# Fitting a minibinder to a methionine sulfoxide reductase

A tryptophan sits in a loop on the surface of this peptide-methionine (R)-S-oxide reductase from the Parcubacteria group, its broad ring sharing the site with a histidine, a cysteine, phenylalanines and arginines. A 90-residue minibinder was mutated against this surface, each round building on the best version so far, the working design. All structures and outcomes here were computed, and none was confirmed by experiment.

Target sequence: MNIRAWNPPHASSRRGTFHYGMKKDEELSSELRRVAREGGTEVPFTGAHLNNHKKGIYKCAICGIELFSSDTKFDSGTGWPSFTEPANLEHVELKEDRTLGQVRTEVTCKSCGAHLGHVFDDLPRFVGKAGGPKEAGGKRYCINSVCLEFEKG

Starting binder: DEEELRRILMNELKYQIHYHYALYRQFEARVKSGTANEKDLKEIEKEFEKALSDFSKNPPPGLTAEQVKKVEKSFRKMLKKMKKAYKEAQ

Predicted starting complex, target first:
């Protein structure tokens, strides 16, 4: 039975071979395609999830795998969503990125290869008692909002 | 071409934002640990003012005036927070 309340955008034929929730590149919005597949960057301060403070899970906008939790999201003021860690380390892949004369650590969706953003090691190390972002790592995952779909919960 | 130049300039803006964010957070940590000094704050101020001046003169193409102002405000807010934190720790 087809899910009557939802008709996935990539189910465009009578006999599509697409997985539920996974989109083909040609079915992506132009901005998602530009950022996730074509080396673009979301304009700062424009993303739909930048100011989202609701509890829930951020999933890959292309394949639907869980990537980040609201529990680790914080307001960095940089213009992009920031997280102290992924919801599951096995769902992201970290790669050295030497493009554009810079050395950065790229974060990709391990399931579908979508470019998500970059991780930085610039959060202050905790000394003494716990009281803020998780001390382990000191990492800031800076993620393009367009690459995420939020599921309240 | 123009699209490639826009991509390059937007990525440079992203780099500048994150570079200055790192300076800001590292300075906050030094204030909290008691190792911050006024010389470091003044050097960071120069970095922020240079970045603001360069950005305001030549923002990446494709930013609206409102987006330009939001970026400028982000830089100024970080600088203001550093100055306040340092002064309150004295």
């Amino acid at each position: 039975m087809n899910i009557r309340a939802w008709n996935p955008p990539h189910a465009s034929s009578r006999r599509g071979t697409f997985h539920y929730g996974m989109k083909k590149d040609e079915e992506l919005s132009s901005e998602l395609r530009r950022v996730a597949r074509e080396g673009g960057t979301e304009v700062p301060f424009t993303g739909a999830h930048l100011n989202n403070h609701k509890k829930g899970i951020y999933k890959c906008a292309i394949c639907g795998i869980e990537l980040f939790s609201s529990d680790t999201k914080f307001d960095s003021g940089t213009g992009w969503p920031s997280f102290t860690e992924p919801a599951n380390l096995e769902h992201v892949e970290l790669k050295e990125d030497r493009t554009l004369g810079q050395v950065r650590t790229e974060v990709t969706c391990k399931s579908c290869g979508a470019h998500l953003g970059h991780v930085f090691d610039d959060l202050p190390r905790f000394v003494g008692k716990a009281g803020g972002p998780k001390e382990a790592g000191g990492k800031r995952y800076c993620i393009n909002s367009v690459c995420l779909e939020f599921e309240k919960g | 071409d123009e699209e490639e130049l826009r991509r390059i300039l937007m990525n440079e803006l992203k780099y500048q934002i994150h570079y200055h964010y790192a300076l800001y957070r590292q300075f906050e940590a030094r204030v909290k640990s008691g190792t911050a000094n006024e010389k470091d704050l003044k050097e960071i101020e120069k970095e922020f003012e240079k970045a603001l001046s360069d950005f305001s003169k030549n923002p990446p193409p494709g930013l609206t005036a409102e987006q330009v102002k939001k970026v400028e405000k982000s830089f100024r807010k970080m600088l203001k927070k550093m100055k306040k934190a340092y002064k309150e720790a004295q």

In the starting model, the binder's first helix lay across the site, with Lys14, Ile17 and His18 against the target's Trp80. Its third helix added a smaller patch around the target's Phe45.

## Round 1: Lys14→Arg + Ile17→Phe

Lys14→Arg + Ile17→Phe rendered the binder far less potent in predicted binding. Arg14 traded a hydrogen bond to target His118 for one to the backbone of target Cys142, but still held a positive charge near target Arg104. Phe17 reached target Phe45 in place of Pro44, and the binder's His18 lost touch with target Trp80. The extra bulk may have crowded the tryptophan, and both mutations were dropped.

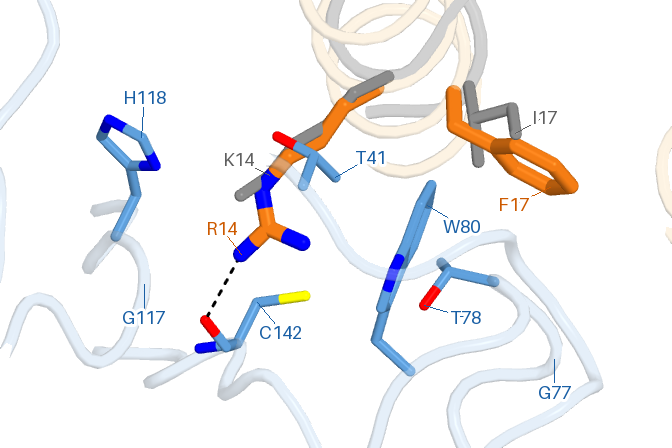
Lys14→Arg + Ile17→Phe near target Trp80, His118 and Cys142, with old side chains gray, new ones orange and target residues blue. Only one of the repeated predictions is pictured each time, with dashes for its possible hydrogen bonds; the text follows the consensus of the predictions, so the two can differ.

## Round 2: Lys14→His + Tyr15→Ile

With Lys14→His + Tyr15→Ile, predicted affinity improved over the starting design. Where lysine had put a like charge beside target Arg104, the mostly neutral histidine hydrogen-bonded to it and nestled among target Thr41, Trp80, His118 and Phe120. Ile15 kept tyrosine's contact with target Gln102 and added Leu100 and Arg104. Relief of repulsion and closer packing could both have helped, though their shares were not separated. This became the working design.

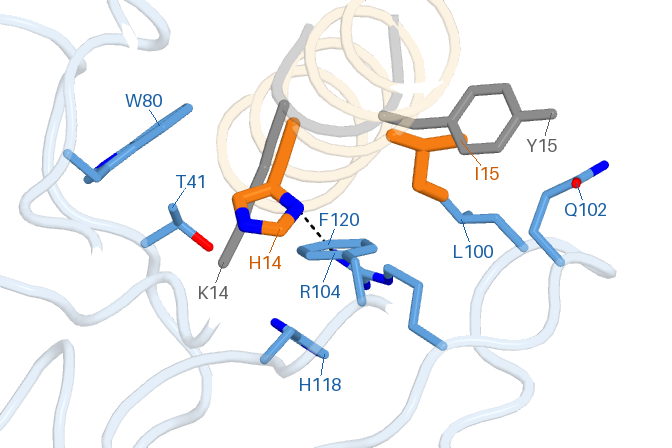
Lys14→His + Tyr15→Ile among target Trp80, Leu100, Gln102, Arg104 and His118.

## Round 3: Arg25→Lys + Ala29→Leu

Against the target, the Arg25→Lys + Ala29→Leu variant was predicted to perform on par with the working design. Toward the end of helix 1, Arg25 and Ala29 had both rested on target Pro124, and Arg25 had formed a salt bridge with target Glu135. Lys25 only grazed the proline's loop, and Leu29 found no lasting partner, so those contacts apparently mattered little. Neither mutation was kept.

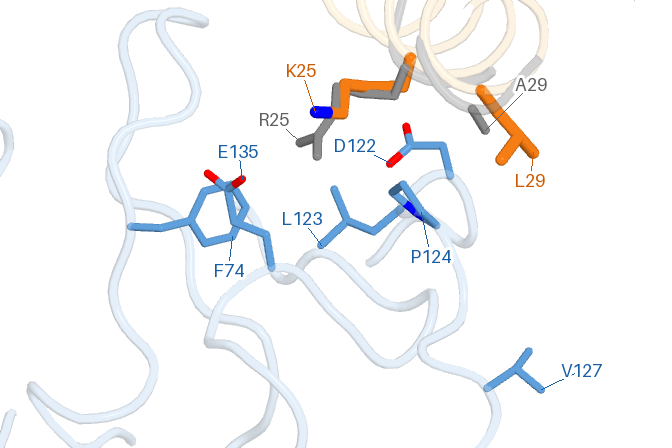
Arg25→Lys + Ala29→Leu beside target Asp122, Pro124 and Glu135.

## Round 4: Arg25→Lys

With Arg25→Lys swapped in alone, the modelled binder ended up binding much like the working design. The shorter side chain kept its charge but again gave up the bridge to target Glu135. Exposed salt bridges often contribute little because water competes for both partners, which may apply here. Arginine stayed.

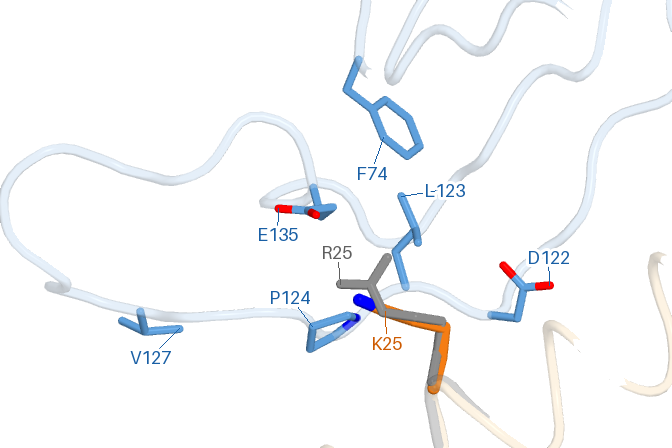
Arg25→Lys near target Asp122, Leu123, Pro124 and Glu135.

## Round 5: Arg25→Asn + Lys70→Arg

Arg25→Asn + Lys70→Arg seemed to diminish predicted affinity. Asn25 stayed on target Pro124 without the salt bridge, while Arg70, on helix 3, leaned on target Phe45 as lysine had. Losing that bridge had already proved harmless, so the contacts do not explain the decline, and neither mutation can be singled out. The pair was discarded.

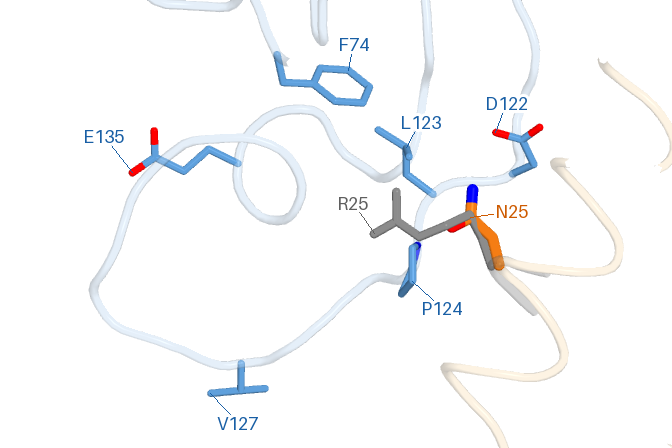
Arg25→Asn alongside target Pro124 and Glu135.

## Round 6: Ile17→Phe

Ile17→Phe was worth a look, because it severely impaired modelled binding. The ring kept isoleucine's contacts with target Thr78 and Trp80 and added Phe45, but the binder's Arg7 and Glu12 came away from target Gly39 and Leu100, respectively. An oversized side chain may have nudged the helix out of position, and could account for much of the loss in round 1. Isoleucine remained.

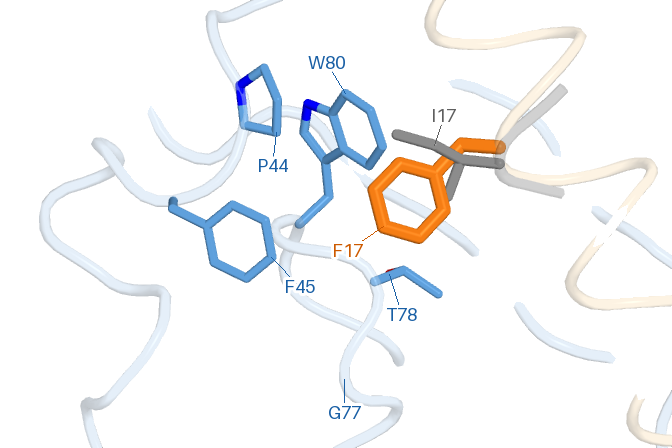
Ile17→Phe among target Pro44, Phe45, Thr78 and Trp80.

## Round 7: Arg25→Ala

Arg25→Ala left the binder neither more nor less potent in the prediction. Cutting the side chain back to a methyl group removed its hold on target Pro124 and Glu135, leaving only a faint brush with Asp122. This was stronger evidence that binder position 25 carried little of the interface. The working design was unchanged.

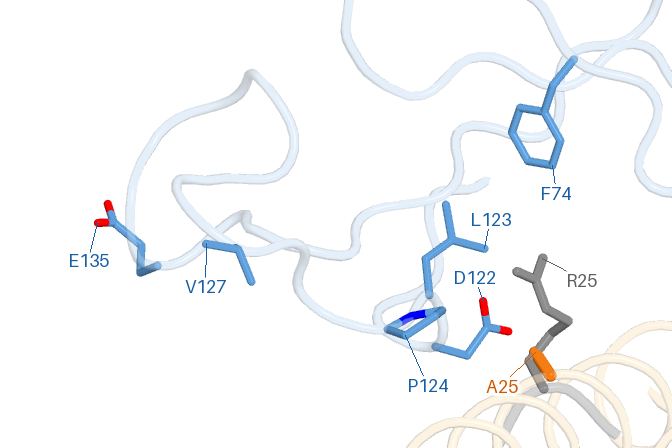
Arg25→Ala near target Asp122, Pro124 and Glu135.

## Round 8: Ala22→Asn

Under Ala22→Asn, computed affinity held at about the working design's level. Asparagine lay against target Asp122 just as alanine had, and the binder's Gln26 gained a hydrogen bond to that aspartate's backbone. A new hydrogen bond often merely replaces one made with water, which might explain the lack of benefit. The mutation was not adopted.

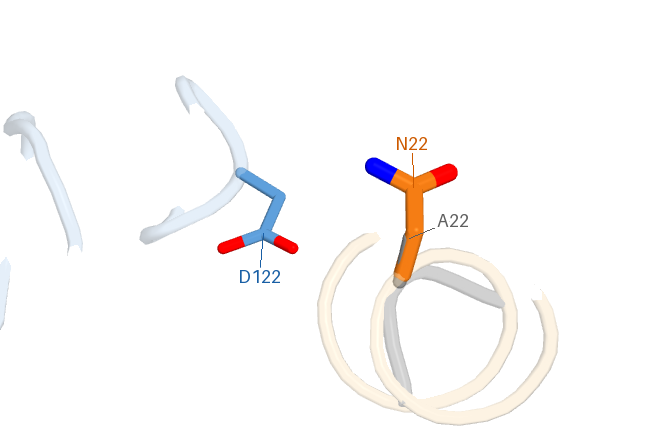
Ala22→Asn next to target Asp122.

## Round 9: Ile8→Val + Val71→Ile

The Ile8→Val + Val71→Ile variant performed about as well as the working design in predicted binding. Binder position 8 only skimmed target Leu100 with either side chain. On helix 3, Ile71 reached target Pro44 as well as Phe45. Both swaps preserved a branched, nonpolar character and probably disturbed little. Neither was carried forward.

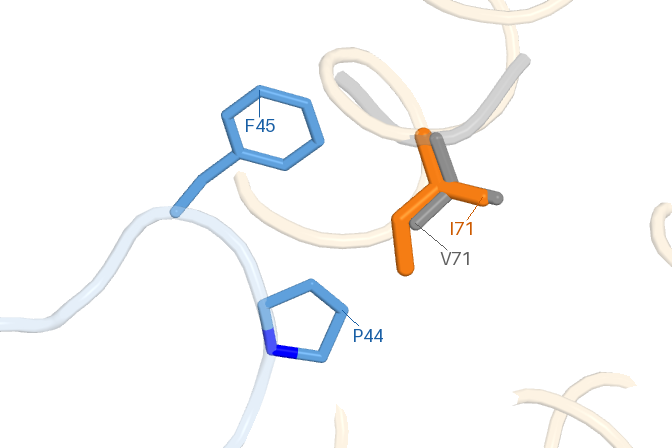
Val71→Ile beside target Pro44 and Phe45.

## Round 10: Ile15→Ala + Arg25→Glu

Swapping in Ile15→Ala + Arg25→Glu gave a weaker predicted binder. Alanine gave up isoleucine's packing against target Leu100, Gln102 and Arg104, while Glu25 touched target Leu123 and lost the salt bridge. Given the tolerance at position 25, the missing isoleucine is a natural suspect, but a new negative charge near target Asp122 and Glu135 could also have hurt. Both were rejected.

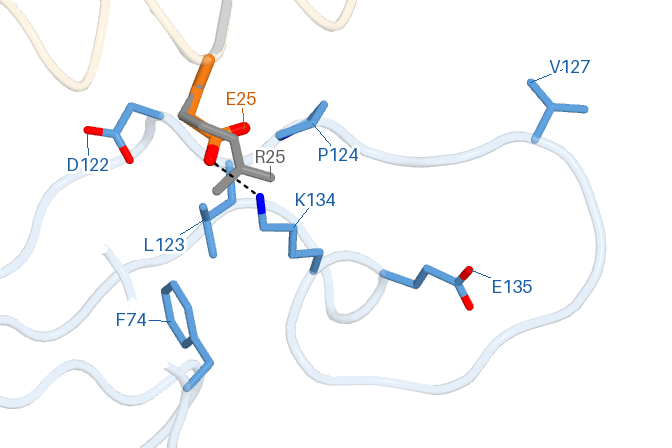
Arg25→Glu near target Asp122, Leu123, Lys134 and Glu135.

## Round 11: His18→Asn

His18→Asn appeared to enhance predicted affinity. Histidine had pressed against target Thr78, Trp80, Phe120 and Cys142. The smaller asparagine kept only Phe120 among these, yet preserved the hydrogen bond to target Arg140. Meanwhile, the binder's Asn11 gained hydrogen bonds to target Thr41 and the backbone of Gly39.

A plausible reading is that the compact amide satisfied the arginine while letting the helix settle more comfortably. Asn18 joined the working design.

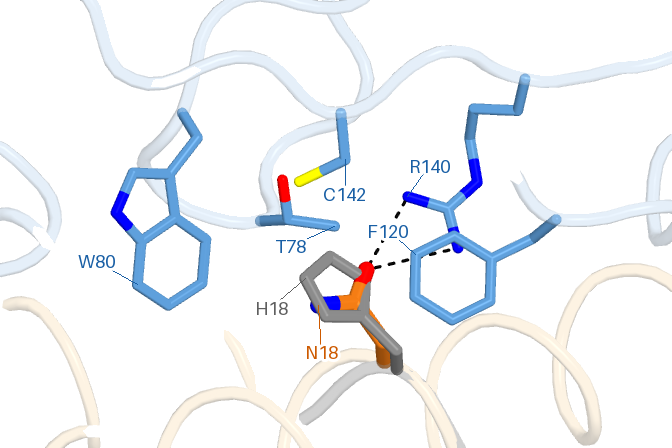
His18→Asn among target Thr78, Trp80, Phe120, Arg140 and Cys142.

## Round 12: Met10→Leu

Met10→Leu was of interest because it hardly moved modelled binding. Methionine had spanned target Thr41 and Val43, whereas leucine touched only Val43, and the binder's Asn11 added a hydrogen bond to the backbone of target Thr41. Either nonpolar side chain seemed adequate to cover the valine. Methionine was retained.

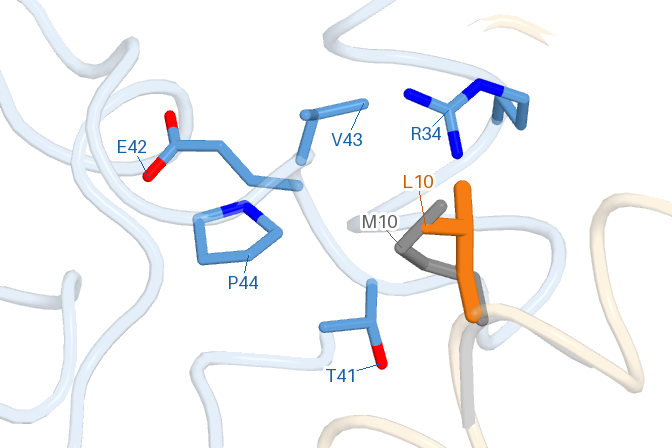
Met10→Leu beside target Thr41, Val43 and Pro44.

## Round 13: Asn11→Asp + Arg25→Ile

Asn11→Asp + Arg25→Ile made the binder no more and no less potent in computed binding. Asp11 exchanged the hydrogen bonds to target Gly39 and Thr41 for a salt bridge with target Arg104 and contact with Leu100. Ile25 sat on target Pro124, as arginine had. One set of polar interactions may simply have replaced another, and the working design stood.

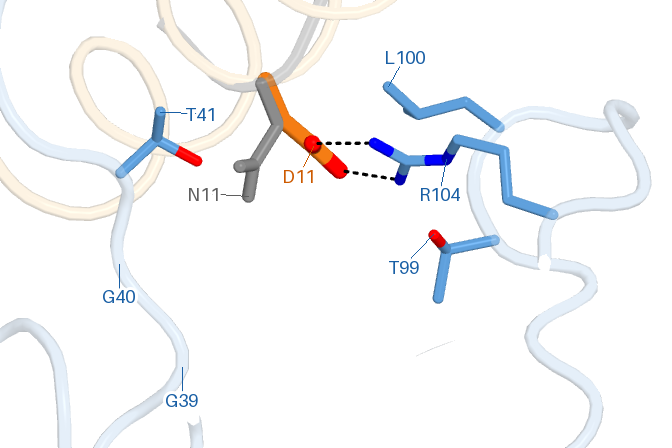
Asn11→Asp near target Gly39, Thr41, Leu100 and Arg104.

## Round 14: Tyr21→Phe + Arg25→Ile

With Tyr21→Phe + Arg25→Ile, predicted affinity was retained. Phe21 preserved tyrosine's contacts with target Ser76, Thr78 and Arg140 and added Leu123, while Ile25 again met target Pro124. The tyrosine hydroxyl thus looked dispensable, with the ring supplying the packing. Neither mutation was taken up.

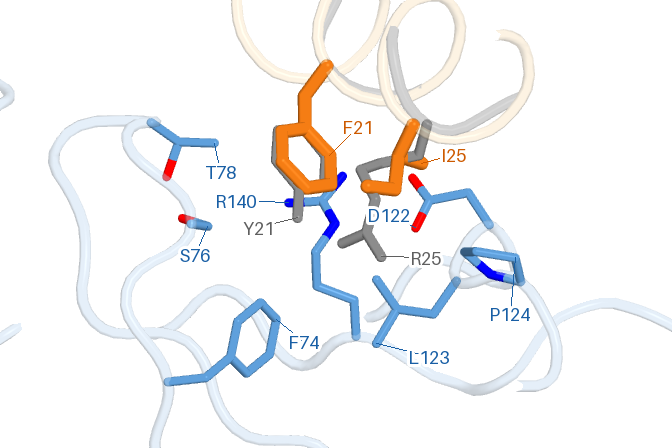
Tyr21→Phe + Arg25→Ile alongside target Ser76, Thr78, Leu123, Pro124 and Arg140.

## Round 15: Leu13→Asp

Against the target, the Leu13→Asp variant was predicted to perform far worse than the working design. Leucine had rested on target Pro44, but the mutant could not be placed reliably, so its contacts are unknown. Aspartate is costly to bury and is a poor helix former, so it may have disrupted the interface, the binder's fold or both. Leucine stayed.

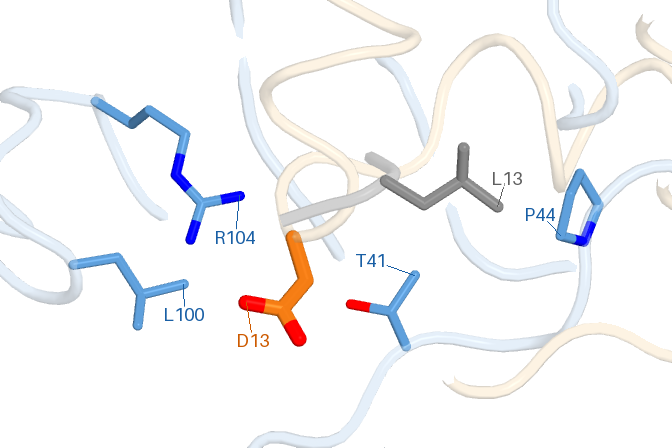
Leu13→Asp, laid onto the earlier design's pose, near target Thr41, Pro44, Leu100 and Arg104.

## Round 16: His14→Met + Asn18→His

Once His14→Met + Asn18→His was swapped in, the design ended up a weaker binder in the model. Met14 still touched target Thr41 and Trp80 but lost His118, Phe120 and the hydrogen bond to Arg104. The binder's His18 resumed its earlier contacts. Undoing round 11 probably contributed, which leaves the cost of methionine itself uncertain. The pair was set aside.

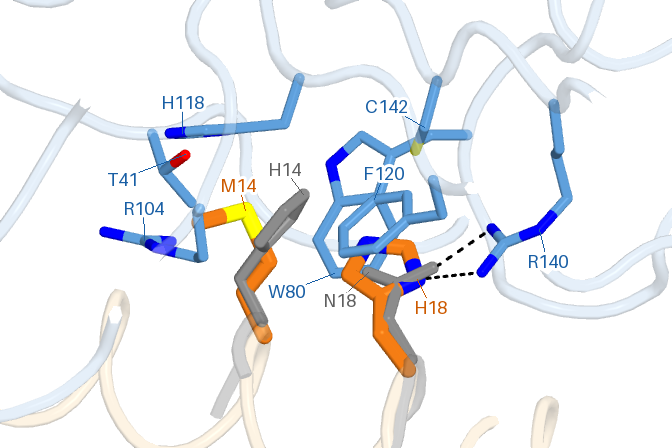
His14→Met + Asn18→His among target Trp80, Arg104, His118, Phe120 and Arg140.

## Round 17: Gln67→Glu

Gln67→Glu seemed to leave predicted affinity intact. This helix 3 position lay against target Val43 and Thr46 in either form. The two side chains are nearly the same shape, and the added charge could presumably stay in contact with water. Glutamine was kept.

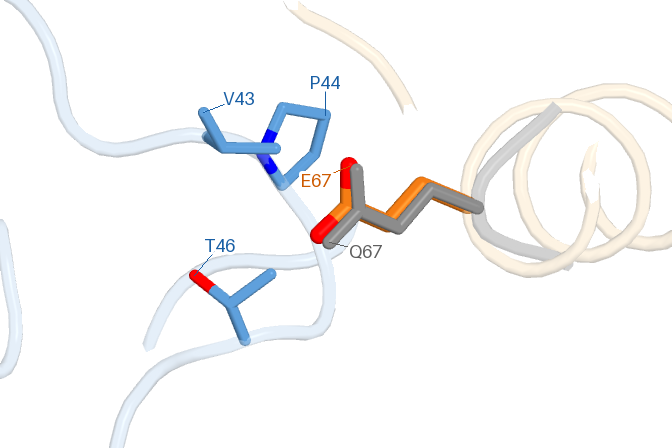
Gln67→Glu beside target Val43, Pro44 and Thr46.

## Round 18: His14→Met + Tyr21→Asp

His14→Met + Tyr21→Asp merited attention because it sharply impaired predicted binding. No dependable arrangement of the complex emerged. The mutations removed both the histidine that bonded to target Arg104 and the ring that covered target Ser76, Thr78 and Arg140. Met14 had accompanied a milder decline in round 16, which casts suspicion on Asp21, although that mutation was never tested alone. Neither was kept.

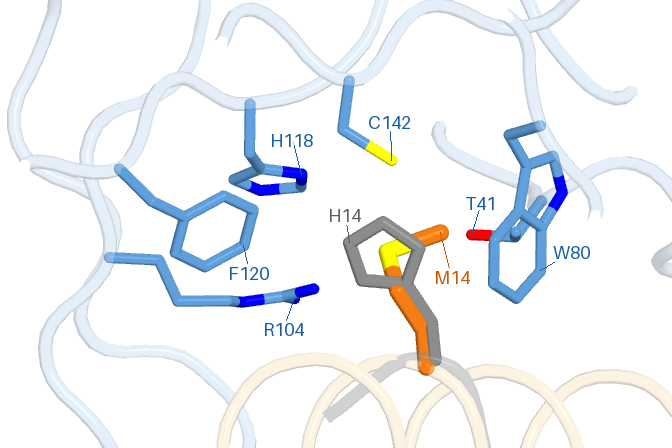
His14→Met, laid onto the earlier design's pose, near target Trp80, Arg104, His118 and Phe120.

## The resulting design

The best design was the one from round 11, carrying Lys14→His + Tyr15→Ile + His18→Asn. Its predicted binding was far better than that of the starting binder.

Final sequence: DEEELRRILMNELHIQINYHYALYRQFEARVKSGTANEKDLKEIEKEFEKALSDFSKNPPPGLTAEQVKKVEKSFRKMLKKMKKAYKEAQ

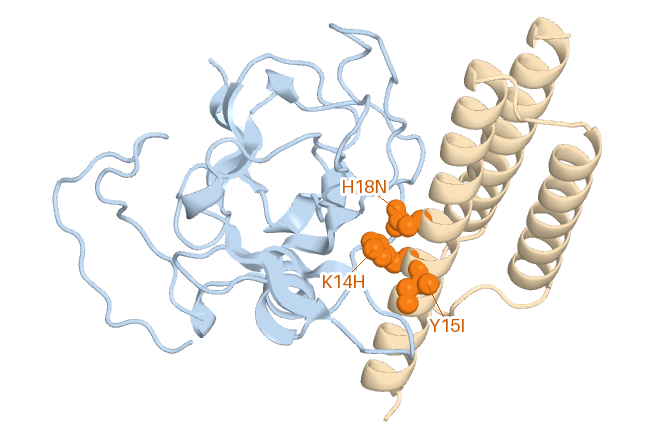
The whole final complex, with the target pale blue, the binder pale orange and the side chains that differ from the start as orange spheres.

## What this target wants from a binder

The predictions favored a helix whose middle fits closely around target Trp80 and complements two target arginines. At binder position 14, that meant a histidine able to hydrogen-bond to target Arg104, introduced together with a branched, nonpolar isoleucine at 15. At 18, a compact asparagine bonding to target Arg140 was preferred to histidine, even though it touched less of the target.

Around that center, the favored binder had a nonpolar leucine at 13, an isoleucine at 17 and an aromatic ring at 21, with or without a hydroxyl. Positions 8, 10, 11, 22, 67 and 71 accepted modest changes, and position 25 tolerated lysine, alanine and isoleucine.

The clearest things to avoid were a bulky phenylalanine at 17 and an aspartate at 13. Paired mutations also argued, less directly, against shrinking Ile15, replacing His14 or exchanging the ring at 21 for an acid. Throughout, extra contacts were no guarantee of better predicted binding, which seemed to depend more on suitable size and charge near the tryptophan.